Tuning a minibinder against an actinomycete tRNA adenosine deaminase

The starting design is a 69-residue minibinder that rests a loop and its fourth helix against a tRNA adenosine deaminase from Actinomycetes. Every structure and every effect on binding described here is a computer prediction, with nothing measured.

Target sequence: MVSDGEGVVDFVVVAYREEGRWLVETVPRQLGHDLGKLVDLLRQRPGESGSLAFVSVDEDFFYAVRLIGGELRLLLSDVTAATDWPMARDVVKRLELPLPDDDDPVQPAGDLTIFADLGVDPMALAAICDDLDSYPDEMLMQIAARAGFGPQLDDVLP

Starting design: PFSQSREELLAAFARSPEARRLVEERYGGRDADEVFLELAERLAERYPLAVAFRSPEDAVEFVESYLRQ

In silico complex, binder last:
């Protein structure tokens, strides 16, 4: 049986770099509902620049998780998702931010420097998240392209 | 918006020669410390949920990113 939450995660992908080469793989969508298990999975893939995950939900928002040097970095593309989505609430709580009010605008929450060392400039990432006409998979593809694993991501996404 | 003091922000700015160079290149007729603080405040107002503004070093990095555009 698929719960409303499970059936709405579009995909979960994990990426990490070894010997100058990006490895990107899909993982079970159920992990999109469990930030703790997703972090545990990232610990098992300690690449040269750490490991990261992209989670796309209901063609509406994404969140990104990065583990590097034992440090957890998180980004939620749309904080208002925490109004309706338990996984988005978990991200907001882990960021130690207040949950959104009804009047809060759509805006990113979290670490806009999450991938700065990979070449994803923080202001460029902010601009990607600000484009409300883009779907989450399009936003994530732009991030991957700037980070250098765009082709690998494209190969695993439908 | 900021959890750290103006003094902490300025100390981190002083430790970043790149941030200072970018400020002086773009705003050379003004006090670099004042410009940095003004930019950090404007960016924190623009992106109030960006957790980078909870660390003075990360705030400097975000201002650098803004200046490189």
């Amino acid at each position: 049986m698929v719960s409303d939450g499970e059936g709405v995660v579009d995909f979960v992908v994990v990426a990490y770099r070894e010997e100058g080469r990006w490895l990107v793989e899909t993982v079970p969508r159920q992990l999109g509902h469990d930030l703790g298990k997703l972090v545990d999975l990232l610990r098992q893939r300690p690449g040269e620049s750490g490991s990261l995950a992209f989670v796309s939900v209901d063609e509406d928002f994404f969140y990104a998780v990065r583990l590097i040097g034992g440090e957890l970095r998180l980004l939620l593309s749309d904080v208002t998702a925490a109004t309706d989505w338990p996984m988005a609430r978990d991200v907001v709580k882990r960021l130690e931010l207040p949950l959104p009010d009804d009047d809060d605008p759509v805006q990113p929450a979290g670490d806009l420097t999450i991938f700065a060392d990979l070449g994803v400039d923080p202001m460029a990432l902010a601009a990607i998240c600000d484009d409300l006409d883009s779907y989450p998979d399009e936003m994530l593809m732009q991030i991957a392209a700037r980070a250098g694993f765009g082709p690998q991501l494209d190969d695993v996404l439908p | 918006p900021f959890s750290q003091s103006r003094e902490e922000l300025l100390a981190a700015f002083a430790r970043s020669p790149e941030a200072r160079r970018l400020v002086e290149e773009r705003y050379g007729g003004r006090d670099a410390d004042e410009v940095f603080l003004e930019l950090a405040e404007r960016l924190a107002e623009r992106y109030p949920l960006a957790v980078a503004f909870r660390s003075p070093e990360d705030a400097v990095e975000f201002v650098e990113s803004y200046l490189r555009q």

In the binder's loop, Tyr47 lies against target Leu112, Met123 and Ala126, Leu49 covers a patch around target Val79, and the backbones of Leu49 and Val51 hydrogen-bond to that of target Gly110. The fourth helix brings Phe62, Ser65 and Tyr66 to the surface around target Pro122 and Met123. Binder Arg46 and Arg68 form salt bridges with target Asp130 and Asp121, respectively. Below, residues numbered above 69 always belong to the target. Each mutant is made from, and compared with, the best design so far, called the current lead.

With S65M, in the fourth helix, the modelled interface deteriorates sharply. Ser65 hydrogen-bonds to target Asp121 and to the backbone of Met123 while touching Pro122. Methionine is longer and has no hydroxyl to make those bonds, which may explain why the mutant cannot be placed reliably on the target.

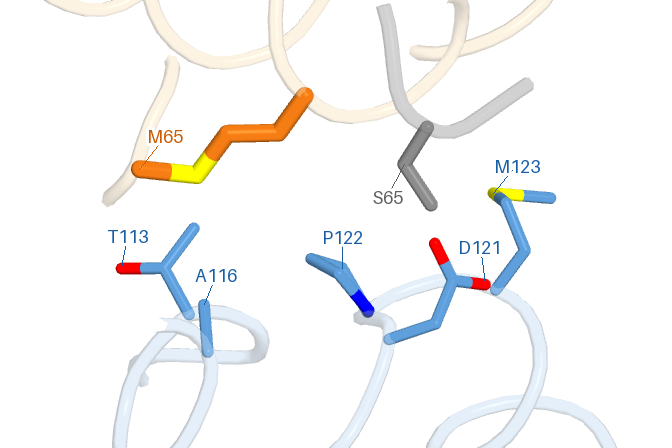
S65M, with the old side chain in gray, the new in orange, and target residues including Asp121, Pro122 and Met123 in blue. In every panel, a dashed line is a polar contact in that particular model; the text follows the consensus of the predictions, so the two can differ.

The loop mutation A50L makes the modelled interface deteriorate. Alanine touches target Leu112, and leucine adds Pro108, Ala109 and Gly110, but binder Tyr47 loses its own contact with Leu112. The larger side chain seems to gain contacts at a neighbor's expense.

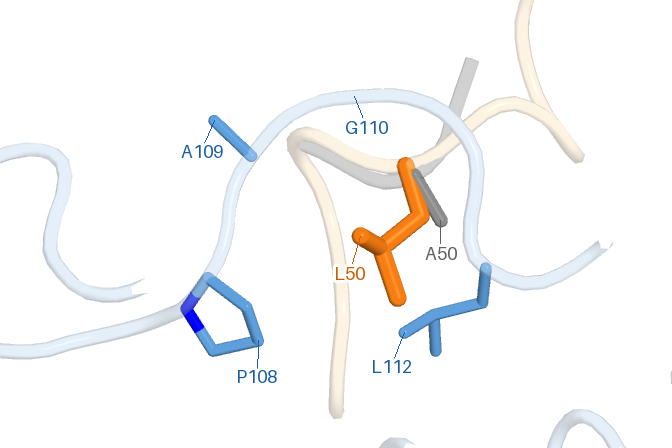
A50L beside target Pro108, Ala109, Gly110 and Leu112.

S65D causes a severe deterioration and leaves no dependable binding pose. Aspartate is small and polar, but it would replace a hydrogen-bond donor to target Asp121 with a like charge, so repulsion is a plausible cause.

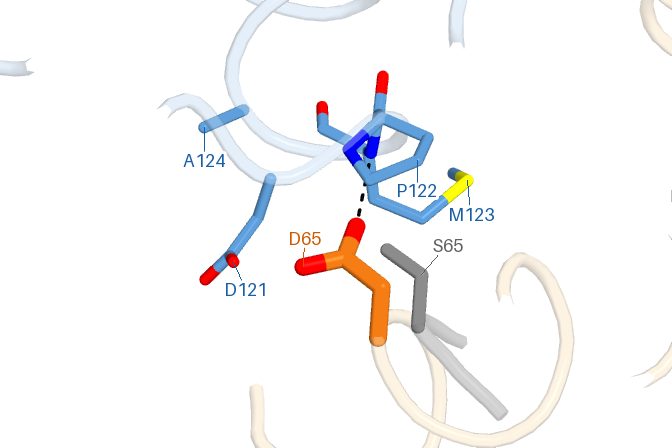
S65D near target Asp121, Pro122 and Met123.

When the fourth helix carries F62W, the modelled interface deteriorates. Phe62 sits against target Leu112, Pro122 and Met123. Tryptophan trades Met123 for Thr113, while binder Leu43 picks up a contact with Met123. The rearrangement suggests that the double ring fits this hydrophobic patch awkwardly.

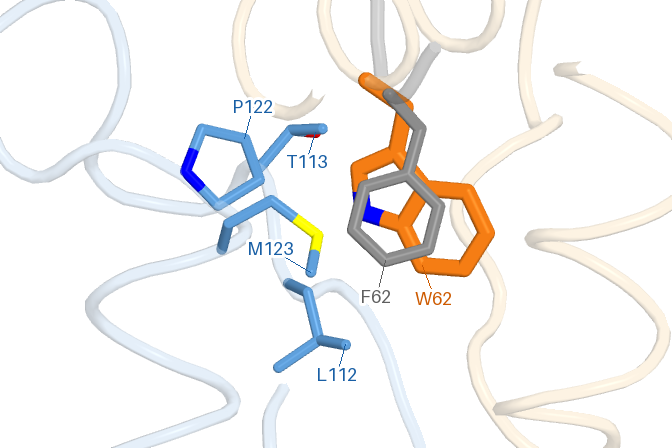
F62W against target Leu112, Thr113, Pro122 and Met123.

The modelled interface deteriorates greatly with Y47R. The tyrosine ring covers the nonpolar side chains of target Leu112, Met123 and Ala126, whereas the arginine mutant finds no convincing placement. A charged group is probably a poor partner for that surface.

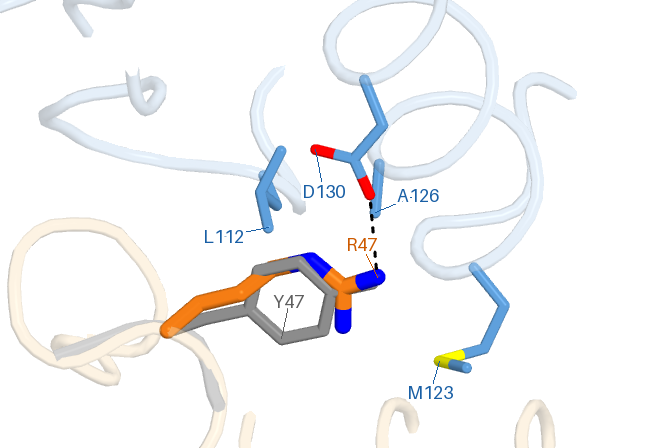
Y47R with target Leu112, Met123, Ala126 and Asp130.

S65L brings a steep deterioration, and the binder's position becomes uncertain. Like methionine, leucine offers hydrophobic bulk where serine supplies hydrogen bonds to target Asp121 and the Met123 backbone. The starting design is still the current lead.

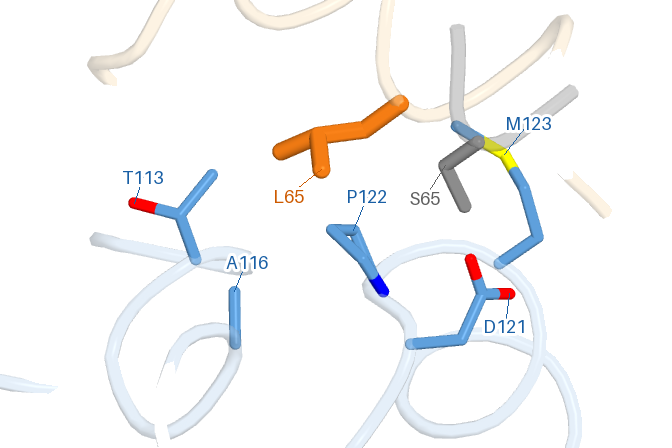
S65L beside target Asp121, Pro122 and Met123.

With A50S the modelled interface improves, and this mutant becomes the current lead. Alanine rests on target Leu112, while serine only grazes Leu112 and Gly110. The side chain stays small and gains a hydroxyl, but the contacts do not explain the improvement.

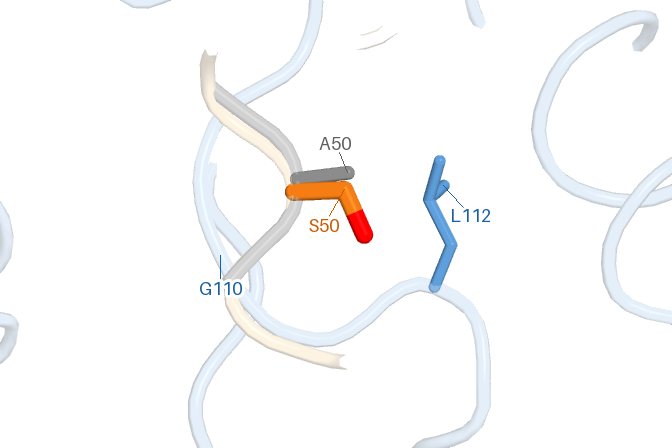
A50S next to target Gly110 and Leu112.

One step along the loop, V51H makes the modelled interface deteriorate. Valine nestles among target Leu95, Leu97, Gly110 and Asp111. Histidine keeps the backbone bond to Gly110 and adds a hydrogen bond to the Leu95 backbone, but gives up Leu97. The new bond apparently does not repay the lost hydrophobic packing.

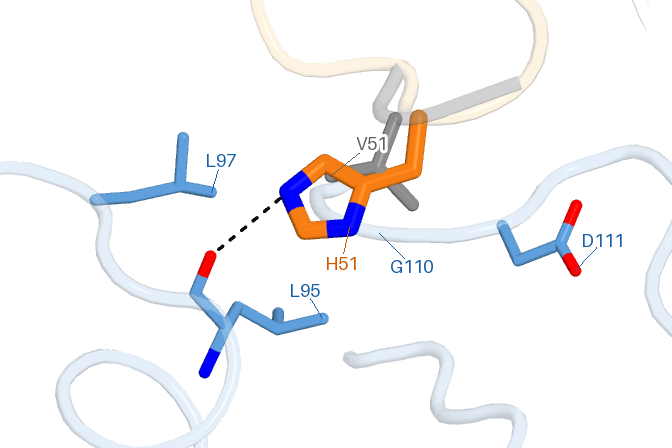
V51H among target Leu95, Leu97, Gly110 and Asp111.

A large deterioration follows from S50Y. Tyrosine presses on target Pro108 and Leu112 where serine makes only light contact, yet binder Tyr47 loses Leu112 and binder Val51 loses Leu95. As with leucine, bulk at position 50 appears to unseat the surrounding loop.

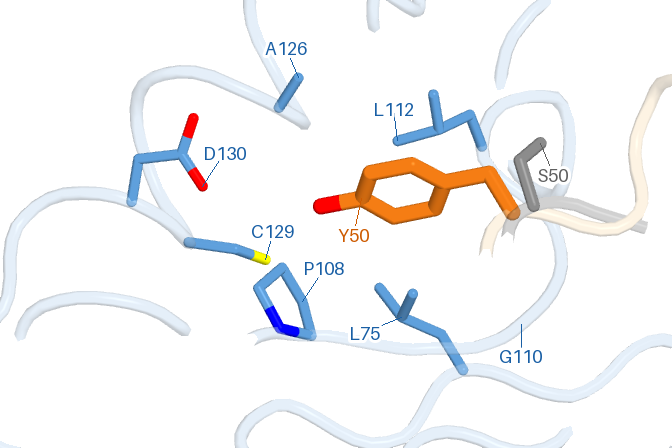
S50Y with target residues including Pro108, Gly110 and Leu112.

Under Y47I the modelled interface deteriorates badly, with no trustworthy pose. Isoleucine is hydrophobic, so nonpolar character alone seems insufficient. Taken with the arginine result, this suggests that spanning target Leu112, Met123 and Ala126 calls for the reach and flat face of tyrosine.

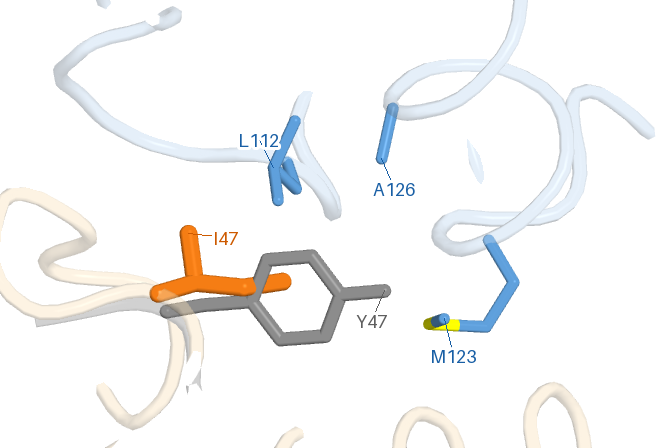
Y47I facing target Leu112, Met123 and Ala126.

F62M improves the modelled interface and joins A50S in the current lead. Methionine retains the ring's contacts with target Leu112, Pro122 and Met123 and adds Thr113, while binder Ser50 now settles against Leu112. A slim, flexible side chain probably follows this surface better than a rigid ring does.

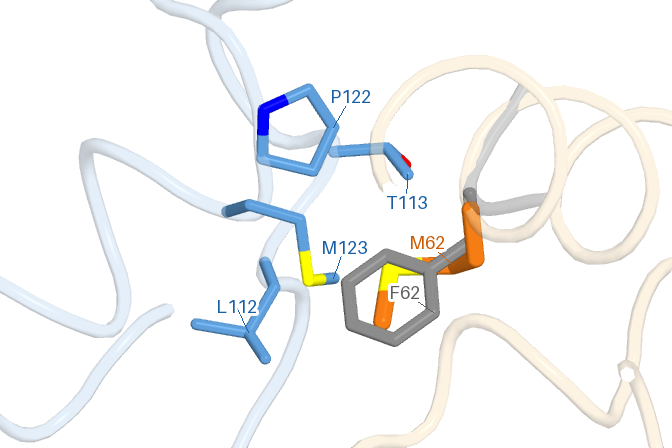
F62M against target Leu112, Thr113, Pro122 and Met123.

With the loop rewritten as P48N + L49Y + S50W + V51R, the modelled interface deteriorates heavily. Position 48 only skims the target before and after. Tyr49 exchanges target Leu97 for a hydrogen bond to Asp104, Trp50 extends to Leu75 and Pro108, and Arg51 forms a salt bridge with Asp111 but leaves Leu97. Binder Arg54 loses its hydrogen bonds to the backbone of target Leu95 and Glu96, although binder Asp58 also escapes the like charge of Asp111. Bulk at position 50 is a reasonable suspect, but the effects cannot be separated.

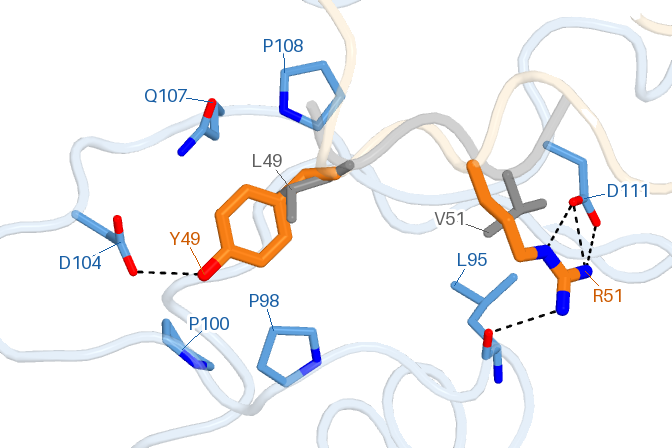
L49Y and V51R with target residues including Leu95, Asp104 and Asp111.

For Q4P + L49Y + V51T + D58N, the modelled interface improves, and all four mutations pass into the current lead. Tyr49 again leaves target Leu97 and hydrogen-bonds to Asp104. Thr51, similar in shape to valine, keeps Leu95 and Leu97 while adding hydrogen bonds to the backbone of Gly110 and Asp111. Binder Ser50 also gains a bond to the Gly110 backbone.

In the fourth helix, Asn58 removes the negative charge near target Asp111 and hydrogen-bonds to Thr113. Position 4 has no lasting contact with the target in either form. Several of these changes make chemical sense, but none is tested alone, so the credit belongs to the set.

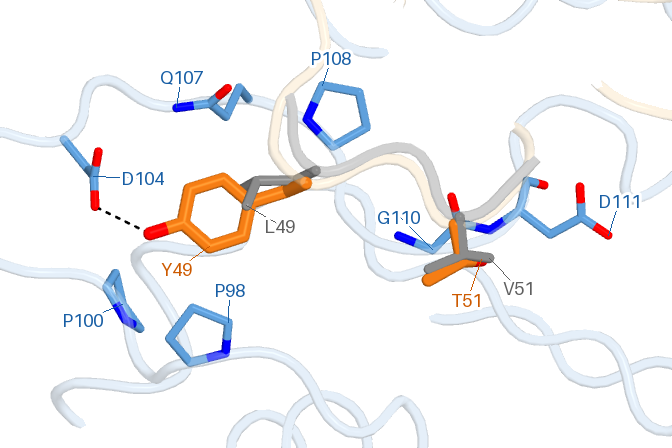
L49Y and V51T with target residues including Asp104, Gly110 and Asp111.

The modelled interface deteriorates when the loop takes A52E. Alanine only brushes the target stretch from Gly110 to Thr113. Glutamate contacts Leu112 and Thr113 and bonds to the Leu112 backbone, but brings a negative charge close to Asp111. Binder Ser50 loses its Gly110 bond and Leu112 contact, and Thr51 loses its bond to the Asp111 backbone. Repulsion and crowding may both contribute.

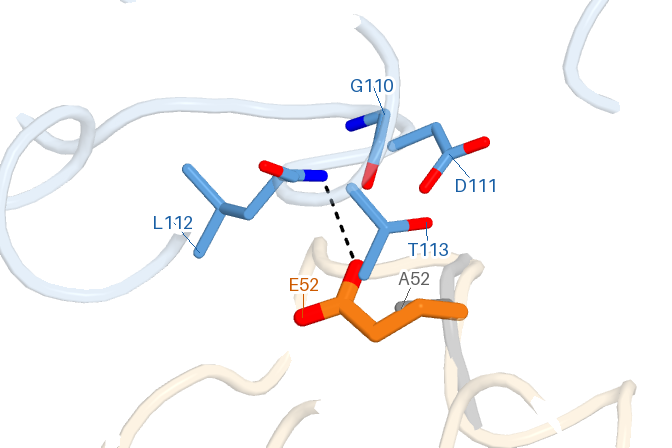
A52E alongside target Gly110, Asp111, Leu112 and Thr113.

M62W leads to a marked deterioration. Tryptophan keeps target Leu112, Pro122 and Met123 but drops Thr113. Binder Tyr47 comes away from Leu112 and Met123, and Ser50 loses its bond to Gly110. Since positions 47 and 62 share a patch of the target, a large ring at 62 probably displaces the loop.

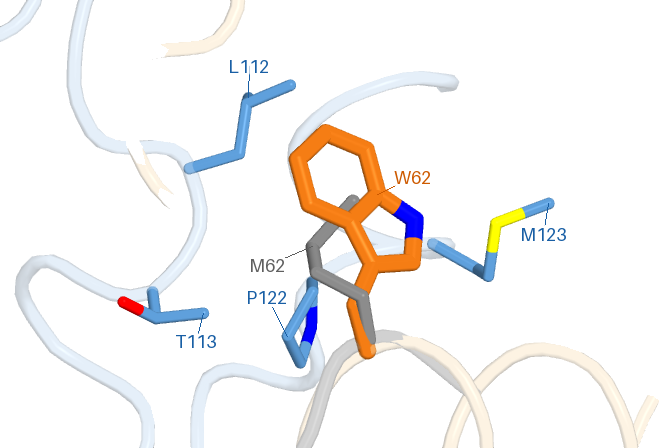
M62W beside target Leu112, Thr113, Pro122 and Met123.

With S65N the modelled interface deteriorates strongly. Asparagine touches target Asp121 and Pro122 but makes neither of serine's hydrogen bonds. The salt bridge from binder Arg68 to Asp121 also disappears, as does the contact of binder Glu61 with Ala116. Even a neutral polar replacement seems unable to match serine's close fit.

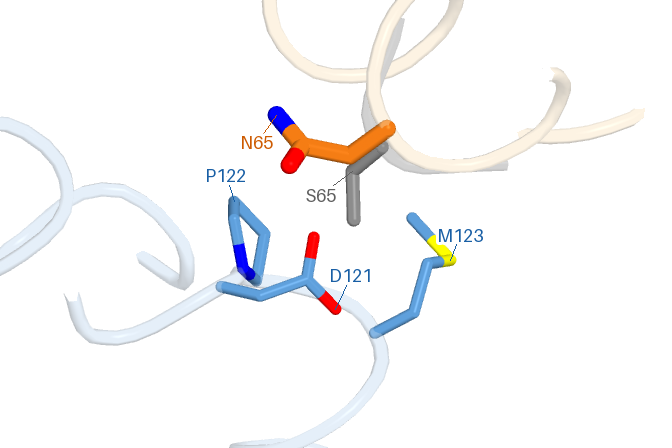
S65N next to target Asp121, Pro122 and Met123.

M62Y makes the modelled interface deteriorate substantially. Tyrosine lacks methionine's contact with target Thr113, binder Tyr47 loses Leu112 and Ala126, and the bond from Ser50 to Gly110 breaks. The resemblance to M62W supports the idea that a bulky ring here disturbs the loop.

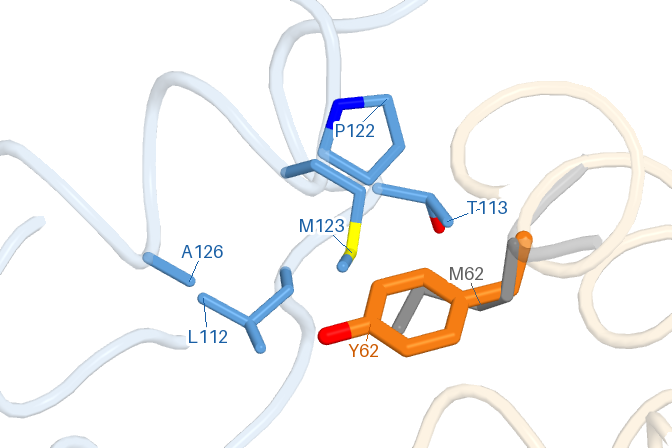
M62Y with target Leu112, Thr113, Pro122, Met123 and Ala126.

The combination Y47K + Y49N + A52K + Q69L produces a drastic deterioration, and no reliable pose emerges. It removes the Tyr47 ring from target Leu112, Met123 and Ala126, and the Tyr49 ring from the patch around Val79 and Asp104. It also enlarges position 52 and replaces the terminal glutamine that touches Met123. Losing Tyr47 could suffice, judging by the single mutants, but no individual cause is established.

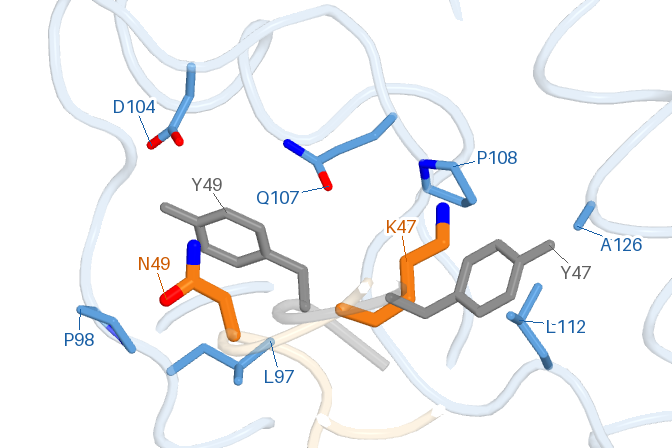
Y49N and Y47K laid onto the current lead's pose, with target residues including Asp104, Gln107, Leu112 and Ala126.

The best design therefore carries Q4P + L49Y + A50S + V51T + D58N + F62M. Its modelled interface is greatly improved over that of the starting design and is predicted with confidence.

Final design: PFSPSREELLAAFARSPEARRLVEERYGGRDADEVFLELAERLAERYPYSTAFRSPENAVEMVESYLRQ

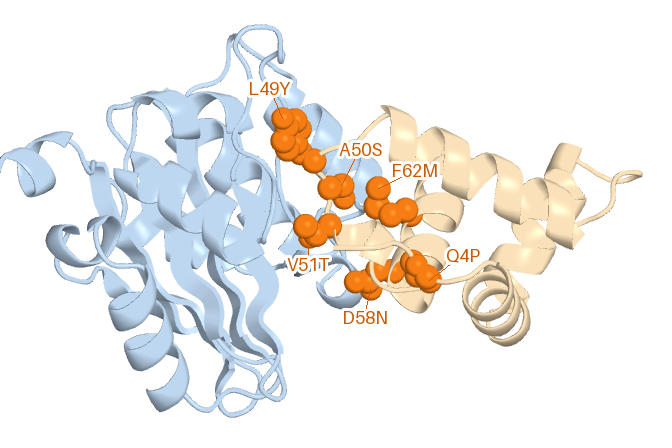
The whole final complex, with the target in pale blue, the binder in pale orange and the side chains that differ from the start as orange spheres.

Against this target, the predictions favor a binder loop that pairs its backbone with target Gly110 and holds Tyr47 over Leu112, Met123 and Ala126. They favor small side chains within that loop, serine at 50 and alanine at 52. Tyr49 reaching target Asp104, Thr51 combining packing with hydrogen bonds, and a neutral Asn58 on Thr113 are favored as a group. In the fourth helix, the preferred residues are a flexible methionine at 62 and a serine at 65 that bonds to target Asp121 and the Met123 backbone, with the Arg68 salt bridge alongside.

The predictions disfavor replacing Tyr47 or Ser65, adding bulk at 50, putting histidine at 51 or tryptophan or tyrosine at 62, and placing acidic side chains near target Asp111 or Asp121. An added contact tends to be a poor bargain when it costs the neighboring residues theirs.